Mutating an antibody Fv against the RimM PRC barrel

A single phenylalanine is the only aromatic residue in this site on the PRC barrel domain of the ribosome maturation factor RimM from Carboxydothermus hydrogenoformans. It shares the surface with leucine-rich strands and an asparagine-bearing loop. All structures and binding effects described here were predicted by computation, and none was measured.

Target: ENEFYLFQLKGLTVYDLNYQKIGVVRTVLKNPANDLLVIDTIHDKELLLPFIKVFVKEVNLPEGFIKVELLPGM

Starting Fv: VH: QVQLQESGPGLVKPSETLSVTCTVSGGSSSRTIEQWGWIRQPPGKGLEWIGSIFNYGIPNYNPSLKSRVTISVDTSKNQFSLKLSSVTAADTAVYYCARITLVIDYEEDATATEITDHWGQGTLVTVSS VL: DIQMTQSPSTLSASVGDSVTITCRASQSIDSYLAWYQQKPGKAPKLLIYKASTLQSGVPSRFSGSGSGTEFTLTISSLQPDDFATYYCQQNYDGTYTFGQGTKLEIK

Predicted starting complex, target first:
């Protein structure tokens, strides 16, 4: 199973596909349809990102990061 | 303020495909995750959710209609569309497009819920010979 | 598939009355329920979400309660403007099922 407890995702560093830092997961919002990552970005903005395979490409708990692919303009 | 406007054929023959387009105006941001829905209402009857689509292209359909429904988004035109195949008289209805918006509930374990907070005016589509 | 059943189908009341409309889900939907008002010839308007939270701009005479499988919409001190049809909707599992509606007629 590729299930993650939501508390495990807090504090992970968020990278794009080229390992450029996007930000850090501040918390996770529970939503029956899709849970949402709340990311504090490196530009001091808040990004809400659905925790789904469209966006989340890798979760690496041992190394403390999550790799994502954002839509243009996100 | 977001605004939604349906456009469609008015009349569709049985067994053909019903097609309605929703044009979105009023400043939605591509940086925001958006979900767009289709709801219909036969004259004098209740509301029926048809399906929805996220701006990133993933649809979610009413299981009872799923085999006949396609919803698509065209971000370059600020439009999303409904196609319903093999129509019968039972598909005669006012068709609404709508925005589905995420609201954060601070009263509990930081949760989010979805609401349908903006609706188009609706367009009647009649299925008749 | 989650089915939503409203009762009554039609309700008659006088200005100043208080009325209650009931919505039942075929399985637990926690508190993921919304209420809508629809006037003739108009699109529905959101009144209440998450069972009991009042949407901005909606008069406080509207209130919602319930969780699990049974929910109520209460309208206190009915006004002429409250003549409409009311719908519940679950938003628990992404399928957004509506109840069949309750028509409120003002005597």

Numbering runs sequentially along each chain. Antibody residues are marked heavy or light, and unmarked ones belong to the target. At the start, heavy CDR-H1 and CDR-H2 covered the patch around P50 and F55, CDR-H3 ran alongside L29 and K30, and light Y32 rested on P32. Each step was compared with the parent, the best design up to that point.

1. Heavy F54Y/T111I changed a CDR-H2 residue that grazed N34 and a CDR-H3 residue that grazed K30. Predicted binding was essentially unchanged, and the parent stayed. Both replacements remained peripheral, and new contacts from heavy T32 to L47 and the L48 backbone brought no net benefit.

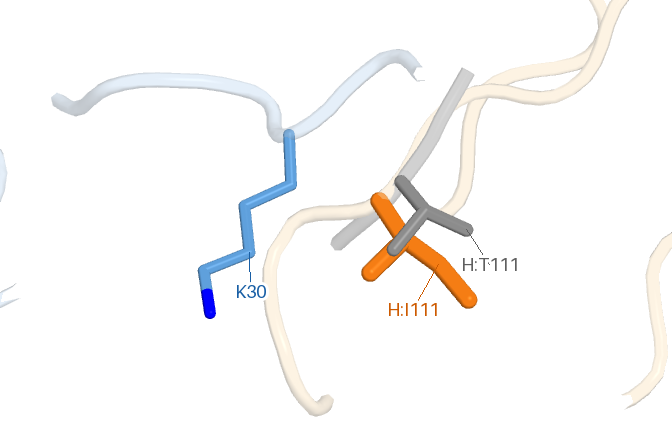
Heavy T111I beside K30, with the old side chain gray, the new one orange and target residues blue. Each close-up shows one of several predicted models, with close polar atoms joined by dashes; the text follows the consensus of the predictions, so the two can differ.

2. Heavy T32Q lengthened a CDR-H1 residue that had no stable contact with the target. The modelled interface was about as good as before. The glutamine reached L47, but a flexible polar side chain probably gains little from leaning on a leucine.

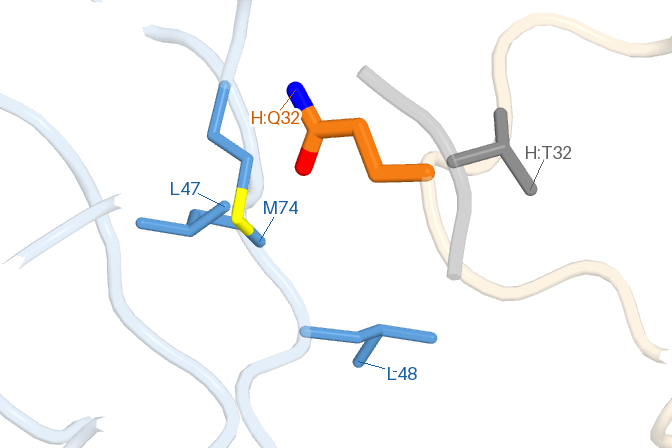
Heavy T32Q with L47, L48 and M74.

3. Heavy I104S removed a CDR-H3 isoleucine lying against L29 and L48. Predicted binding held level. Serine kept only L29, while heavy Y106 met T27 and the heavy A112 backbone hydrogen-bonded to N31, which may have offset the loss.

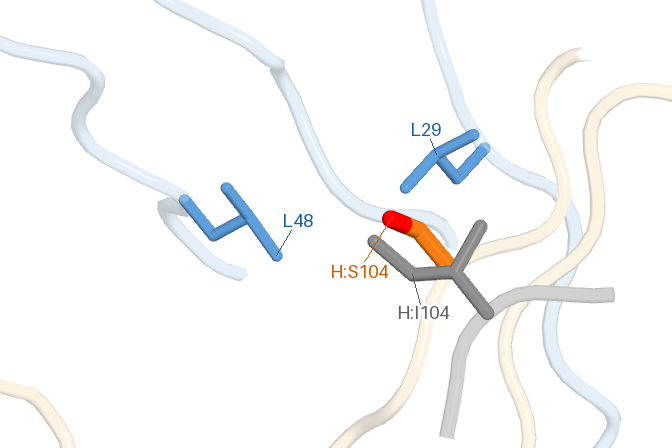
Heavy I104S with L29 and L48.

4. Heavy F54I replaced the ring at the edge of N34 with a branched aliphatic group. This was predicted to impair binding severely, and no reliable pose emerged. So faint a contact cannot explain that. Since tyrosine was tolerated in step 1, an aromatic ring may support the shape of CDR-H2.

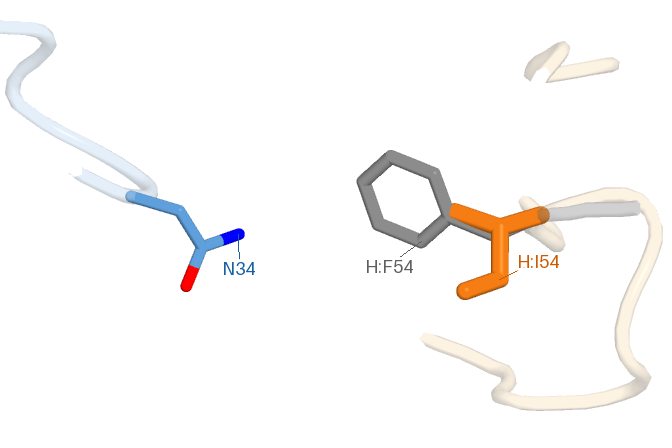
Heavy F54I near N34, with the variant laid onto the earlier pose.

5. Heavy R31S shortened a CDR-H1 arginine that lay against G73. The modelled interface improved, and this became the parent. Serine made no lasting contact, but the heavy A112 backbone gained a hydrogen bond to N31. That bond also appeared without benefit in step 3, so shedding a long, charged side chain may have mattered more.

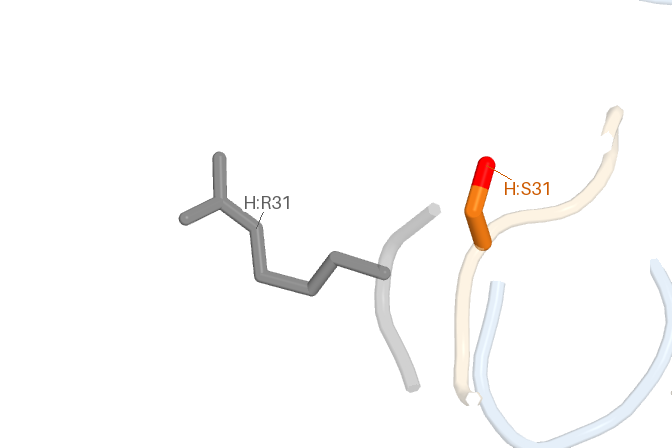
Heavy R31S, with the old binder laid onto the new pose and no target residue close enough to draw.

6. Heavy A110P altered a CDR-H3 residue whose backbone hydrogen-bonded to that of K30. Predicted binding barely moved, and the mutation was set aside. Proline preserved the bond and added packing on L29, while heavy L102 slipped off L36, perhaps an even exchange.

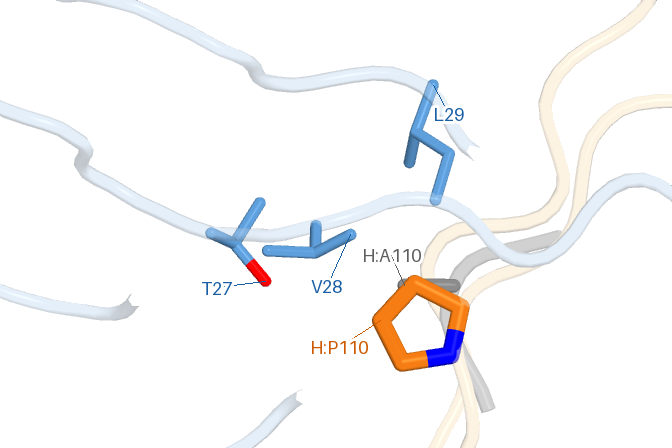
Heavy A110P with T27, V28 and L29.

7. Heavy I58S and light Y32F changed residues resting on V54 and P32, respectively. The modelled interface deteriorated. Phenylalanine still covered P32, but serine lost touch with the target, and a hydrogen bond from heavy E114 to N31 disappeared. The missing hydrophobic bulk is a plausible cause, though the mutations were not tested separately.

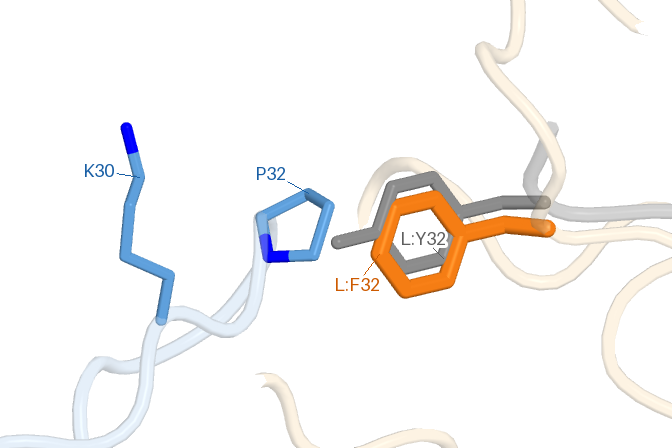
Light Y32F with K30 and P32.

8. Heavy I58L swapped the CDR-H2 isoleucine on V54 for its isomer. There was no appreciable predicted effect. Leucine left V54 and only brushed I52, suggesting that this particular contact was dispensable, at least with a hydrophobic side chain in place.

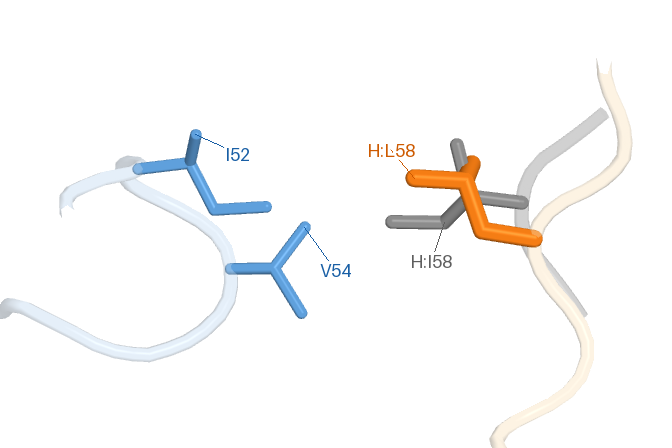
Heavy I58L with I52 and V54.

9. Heavy T113K put a positive charge where a CDR-H3 threonine skimmed N31. It was predicted to impair binding. Lysine found no partner, heavy A112 and heavy E114 lost their hydrogen bonds to N31, and heavy L102 left L36. The mutation probably unsettled the neighbouring stretch of loop.

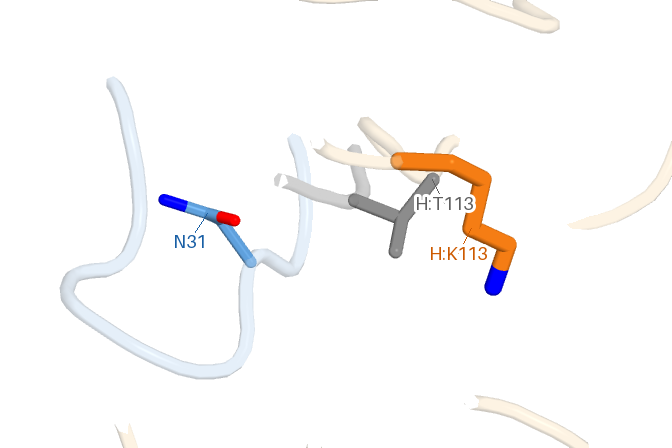
Heavy T113K with N31.

10. Heavy A112Y enlarged a CDR-H3 alanine that touched L29 and used its backbone to bond with K30 and N31. The modelled interface improved greatly, giving a new parent. Tyrosine kept those bonds, packed against L29, K30, N31, N34 and L36, and hydrogen-bonded to the N34 backbone. It apparently filled a recess with both greasy and polar walls, well suited to a ring tipped by a hydroxyl. Heavy I58 also gained F55 and L71, although heavy L102 lost its packing on L36 and heavy E114 its bond to N31.

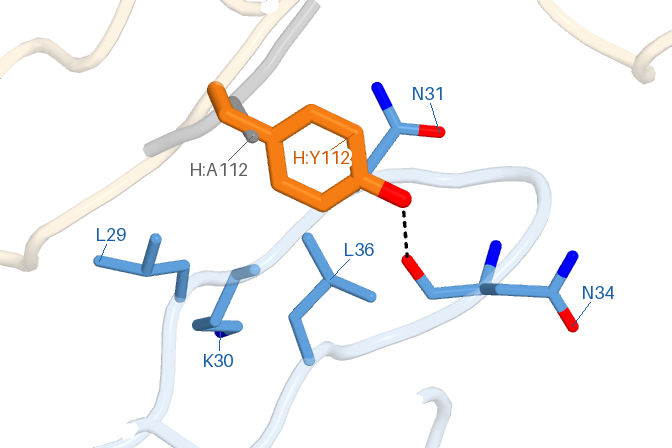
Heavy A112Y with L29, K30, N31, N34 and L36.

11. Heavy Y112V put a small branched residue in place of the ring spanning L29, N34 and L36. Predicted binding fell sharply. Valine retained the K30 backbone bond and touched N31, but was presumably too short to fill the recess or reach N34. Heavy I58 also withdrew from F55 and L71.

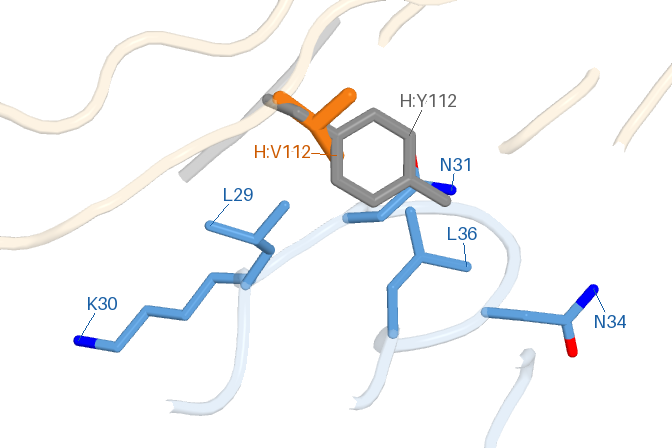
Heavy Y112V with L29, K30, N31, N34 and L36.

12. Heavy Y56D replaced the CDR-H2 tyrosine lying on F55 and M74. The modelled interface deteriorated badly. Aspartate still touched F55, along with L71, but a carboxylate offers little nonpolar surface and is probably costly to strip of water on this hydrophobic patch.

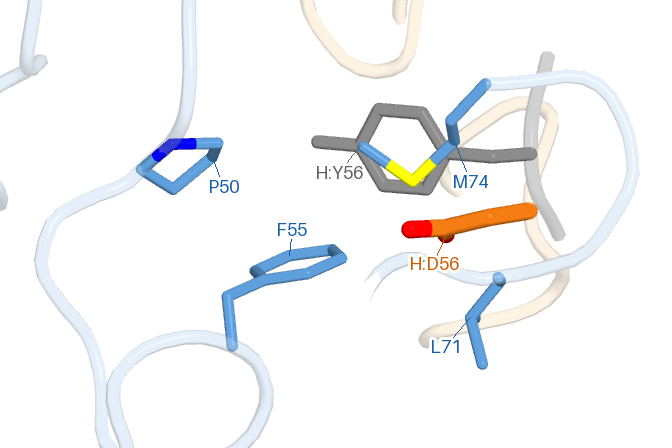
Heavy Y56D with P50, F55, L71 and M74.

13. Heavy S30Q extended a CDR-H1 serine that made no persistent contact. Predicted binding stayed much the same. Glutamine likewise remained clear of the target, and a new hydrogen bond from heavy T32 to the L48 backbone again brought no evident gain.

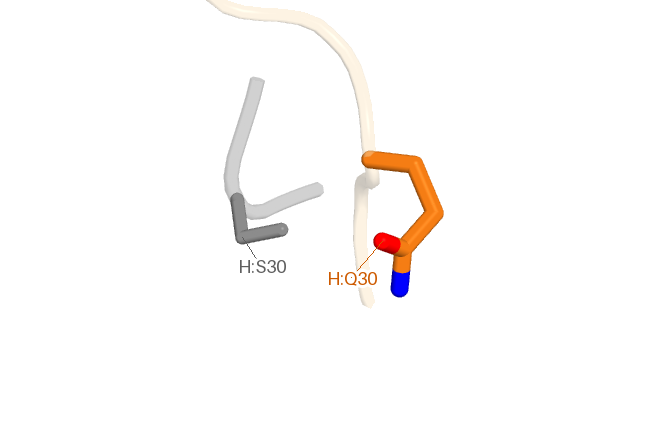
Heavy S30Q, with the old binder laid onto the new pose and no target residue close enough to draw.

14. Heavy Y112I substituted isoleucine for the tyrosine packed between L29, N34 and L36. It was predicted to impair binding drastically, leaving no trustworthy pose. Hydrophobicity alone seemed insufficient: like valine, isoleucine branches close to the backbone and lacks both the flat ring and the hydroxyl.

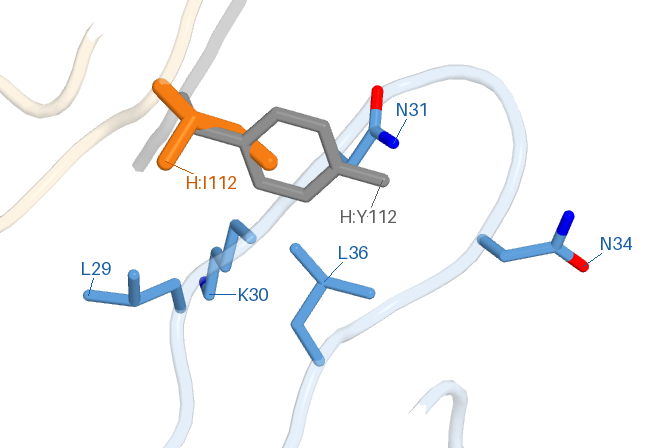
Heavy Y112I with L29, K30, N31, N34 and L36.

15. Heavy T32Y/Y112K changed a threonine grazing E46 and L48 together with the tyrosine in the recess. The modelled interface deteriorated markedly, and the pose shifted. Heavy Y32 bonded to the L48 backbone and packed on L48, P50 and M74. Lysine reached L29, N31, L36 and the N34 backbone, but the bonds to K30 and N31 were gone. Steps 11 and 14 make the lost ring the likelier cause, without clearing heavy T32Y.

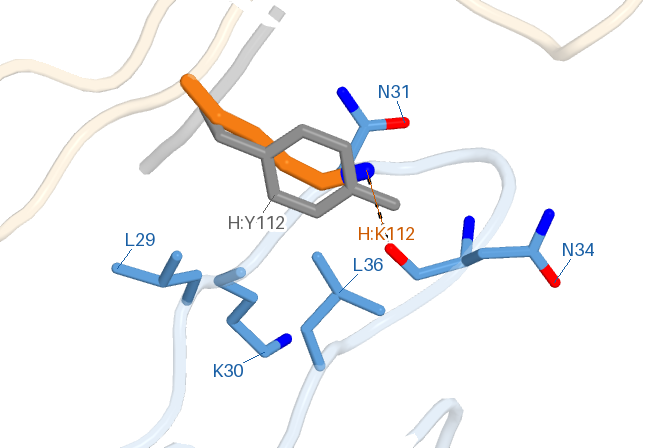
Heavy Y112K with L29, K30, N31, N34 and L36.

16. Heavy L102Q and light Y32K replaced a CDR-H3 leucine at the fringe of L36 and L48 and the CDR-L1 ring on P32. Predicted binding dropped steeply, with no dependable pose. Both mutations made a largely nonpolar side chain more polar, and aromatic rings stack well on proline, so either could have been responsible.

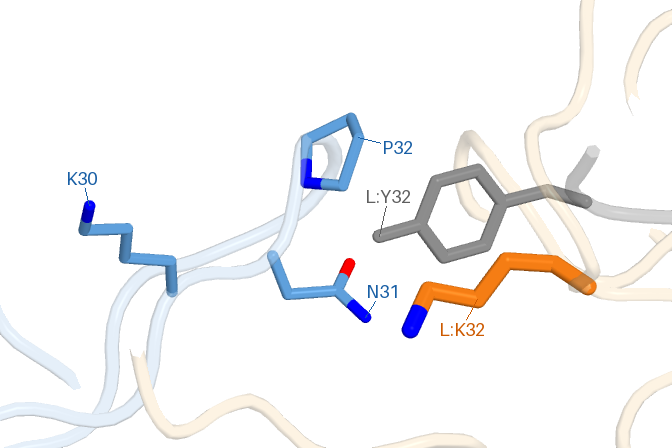
Light Y32K with K30, N31 and P32.

17. Heavy Y56T exchanged the ring on F55 and M74 for a small, uncharged side chain. This was predicted to impair binding heavily, even though threonine touched F55, L71 and M74. Charge alone was therefore unlikely to explain step 12, and the patch seemed to need a broad aromatic face.

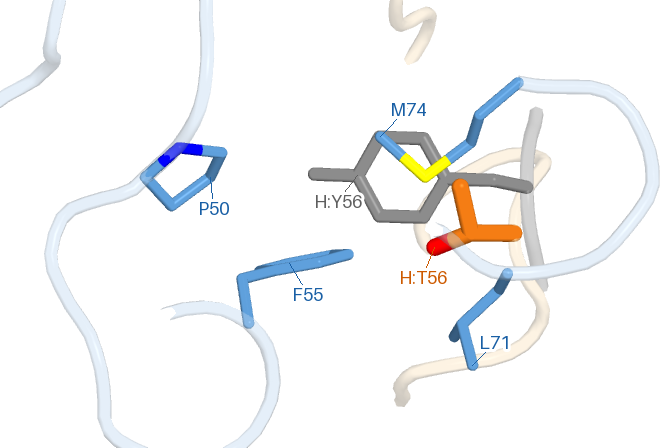
Heavy Y56T with P50, F55, L71 and M74.

18. Heavy E34Y/A110P combined a mutation at a CDR-H1 glutamate without steady target contact and one at the alanine bonded to the K30 backbone. The modelled interface improved, and both were kept. Proline maintained the bond, and the new tyrosine stayed off the target, but heavy I33 gained L36 and P50, and heavy Y56 gained P50. The benefit was probably indirect. Proline alone had been neutral on an earlier parent, which leaves open whether the tyrosine or the combination helped.

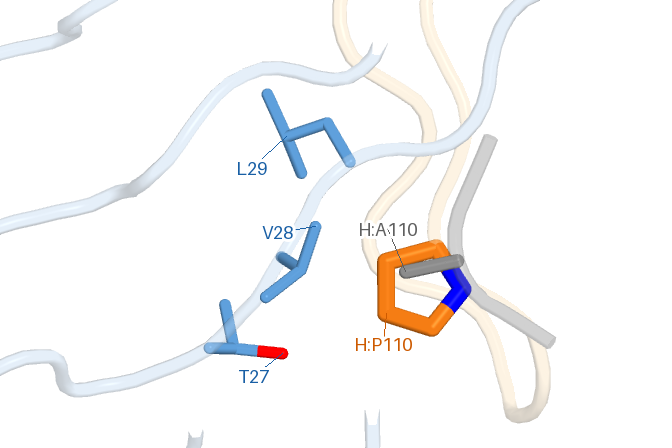
Heavy A110P with T27, V28 and L29.

The best design carried heavy R31S/E34Y/A110P/A112Y. It had a confidently modelled interface and was predicted to bind far better than the starting Fv.

Final Fv: VH: QVQLQESGPGLVKPSETLSVTCTVSGGSSSSTIYQWGWIRQPPGKGLEWIGSIFNYGIPNYNPSLKSRVTISVDTSKNQFSLKLSSVTAADTAVYYCARITLVIDYEEDPTYTEITDHWGQGTLVTVSS VL: DIQMTQSPSTLSASVGDSVTITCRASQSIDSYLAWYQQKPGKAPKLLIYKASTLQSGVPSRFSGSGSGTEFTLTISSLQPDDFATYYCQQNYDGTYTFGQGTKLEIK

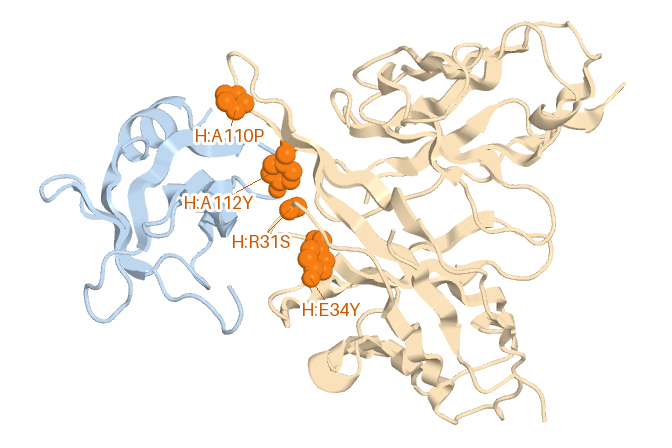
The final complex, with the target pale blue, the binder pale orange and side chains that differ from the start as orange spheres.

On this target, the predictions favor two well-seated tyrosines. Heavy Y112 fills the space between L29 and L36 and bonds to the N34 backbone, while heavy Y56 covers P50, F55, L71 and M74. Around them, the preferred model pairs the CDR-H3 backbone with K30 through heavy P110 and heavy Y112, places hydrophobic heavy I33 on L36, L48 and P50 and heavy I58 on V54 and F55, and sets light Y32 and light Y92 against P32.

Away from the main contacts, the predictions favor an aromatic residue at heavy 54, serine over arginine at heavy 31, and heavy Y34 together with heavy P110. They argue against small or branched substitutes for either central tyrosine, a carboxylate on the F55 patch, and lysine at heavy 113. More tentatively, since these mutations came in pairs, they discourage making heavy 58 or heavy 102 polar, or removing the ring at light 32.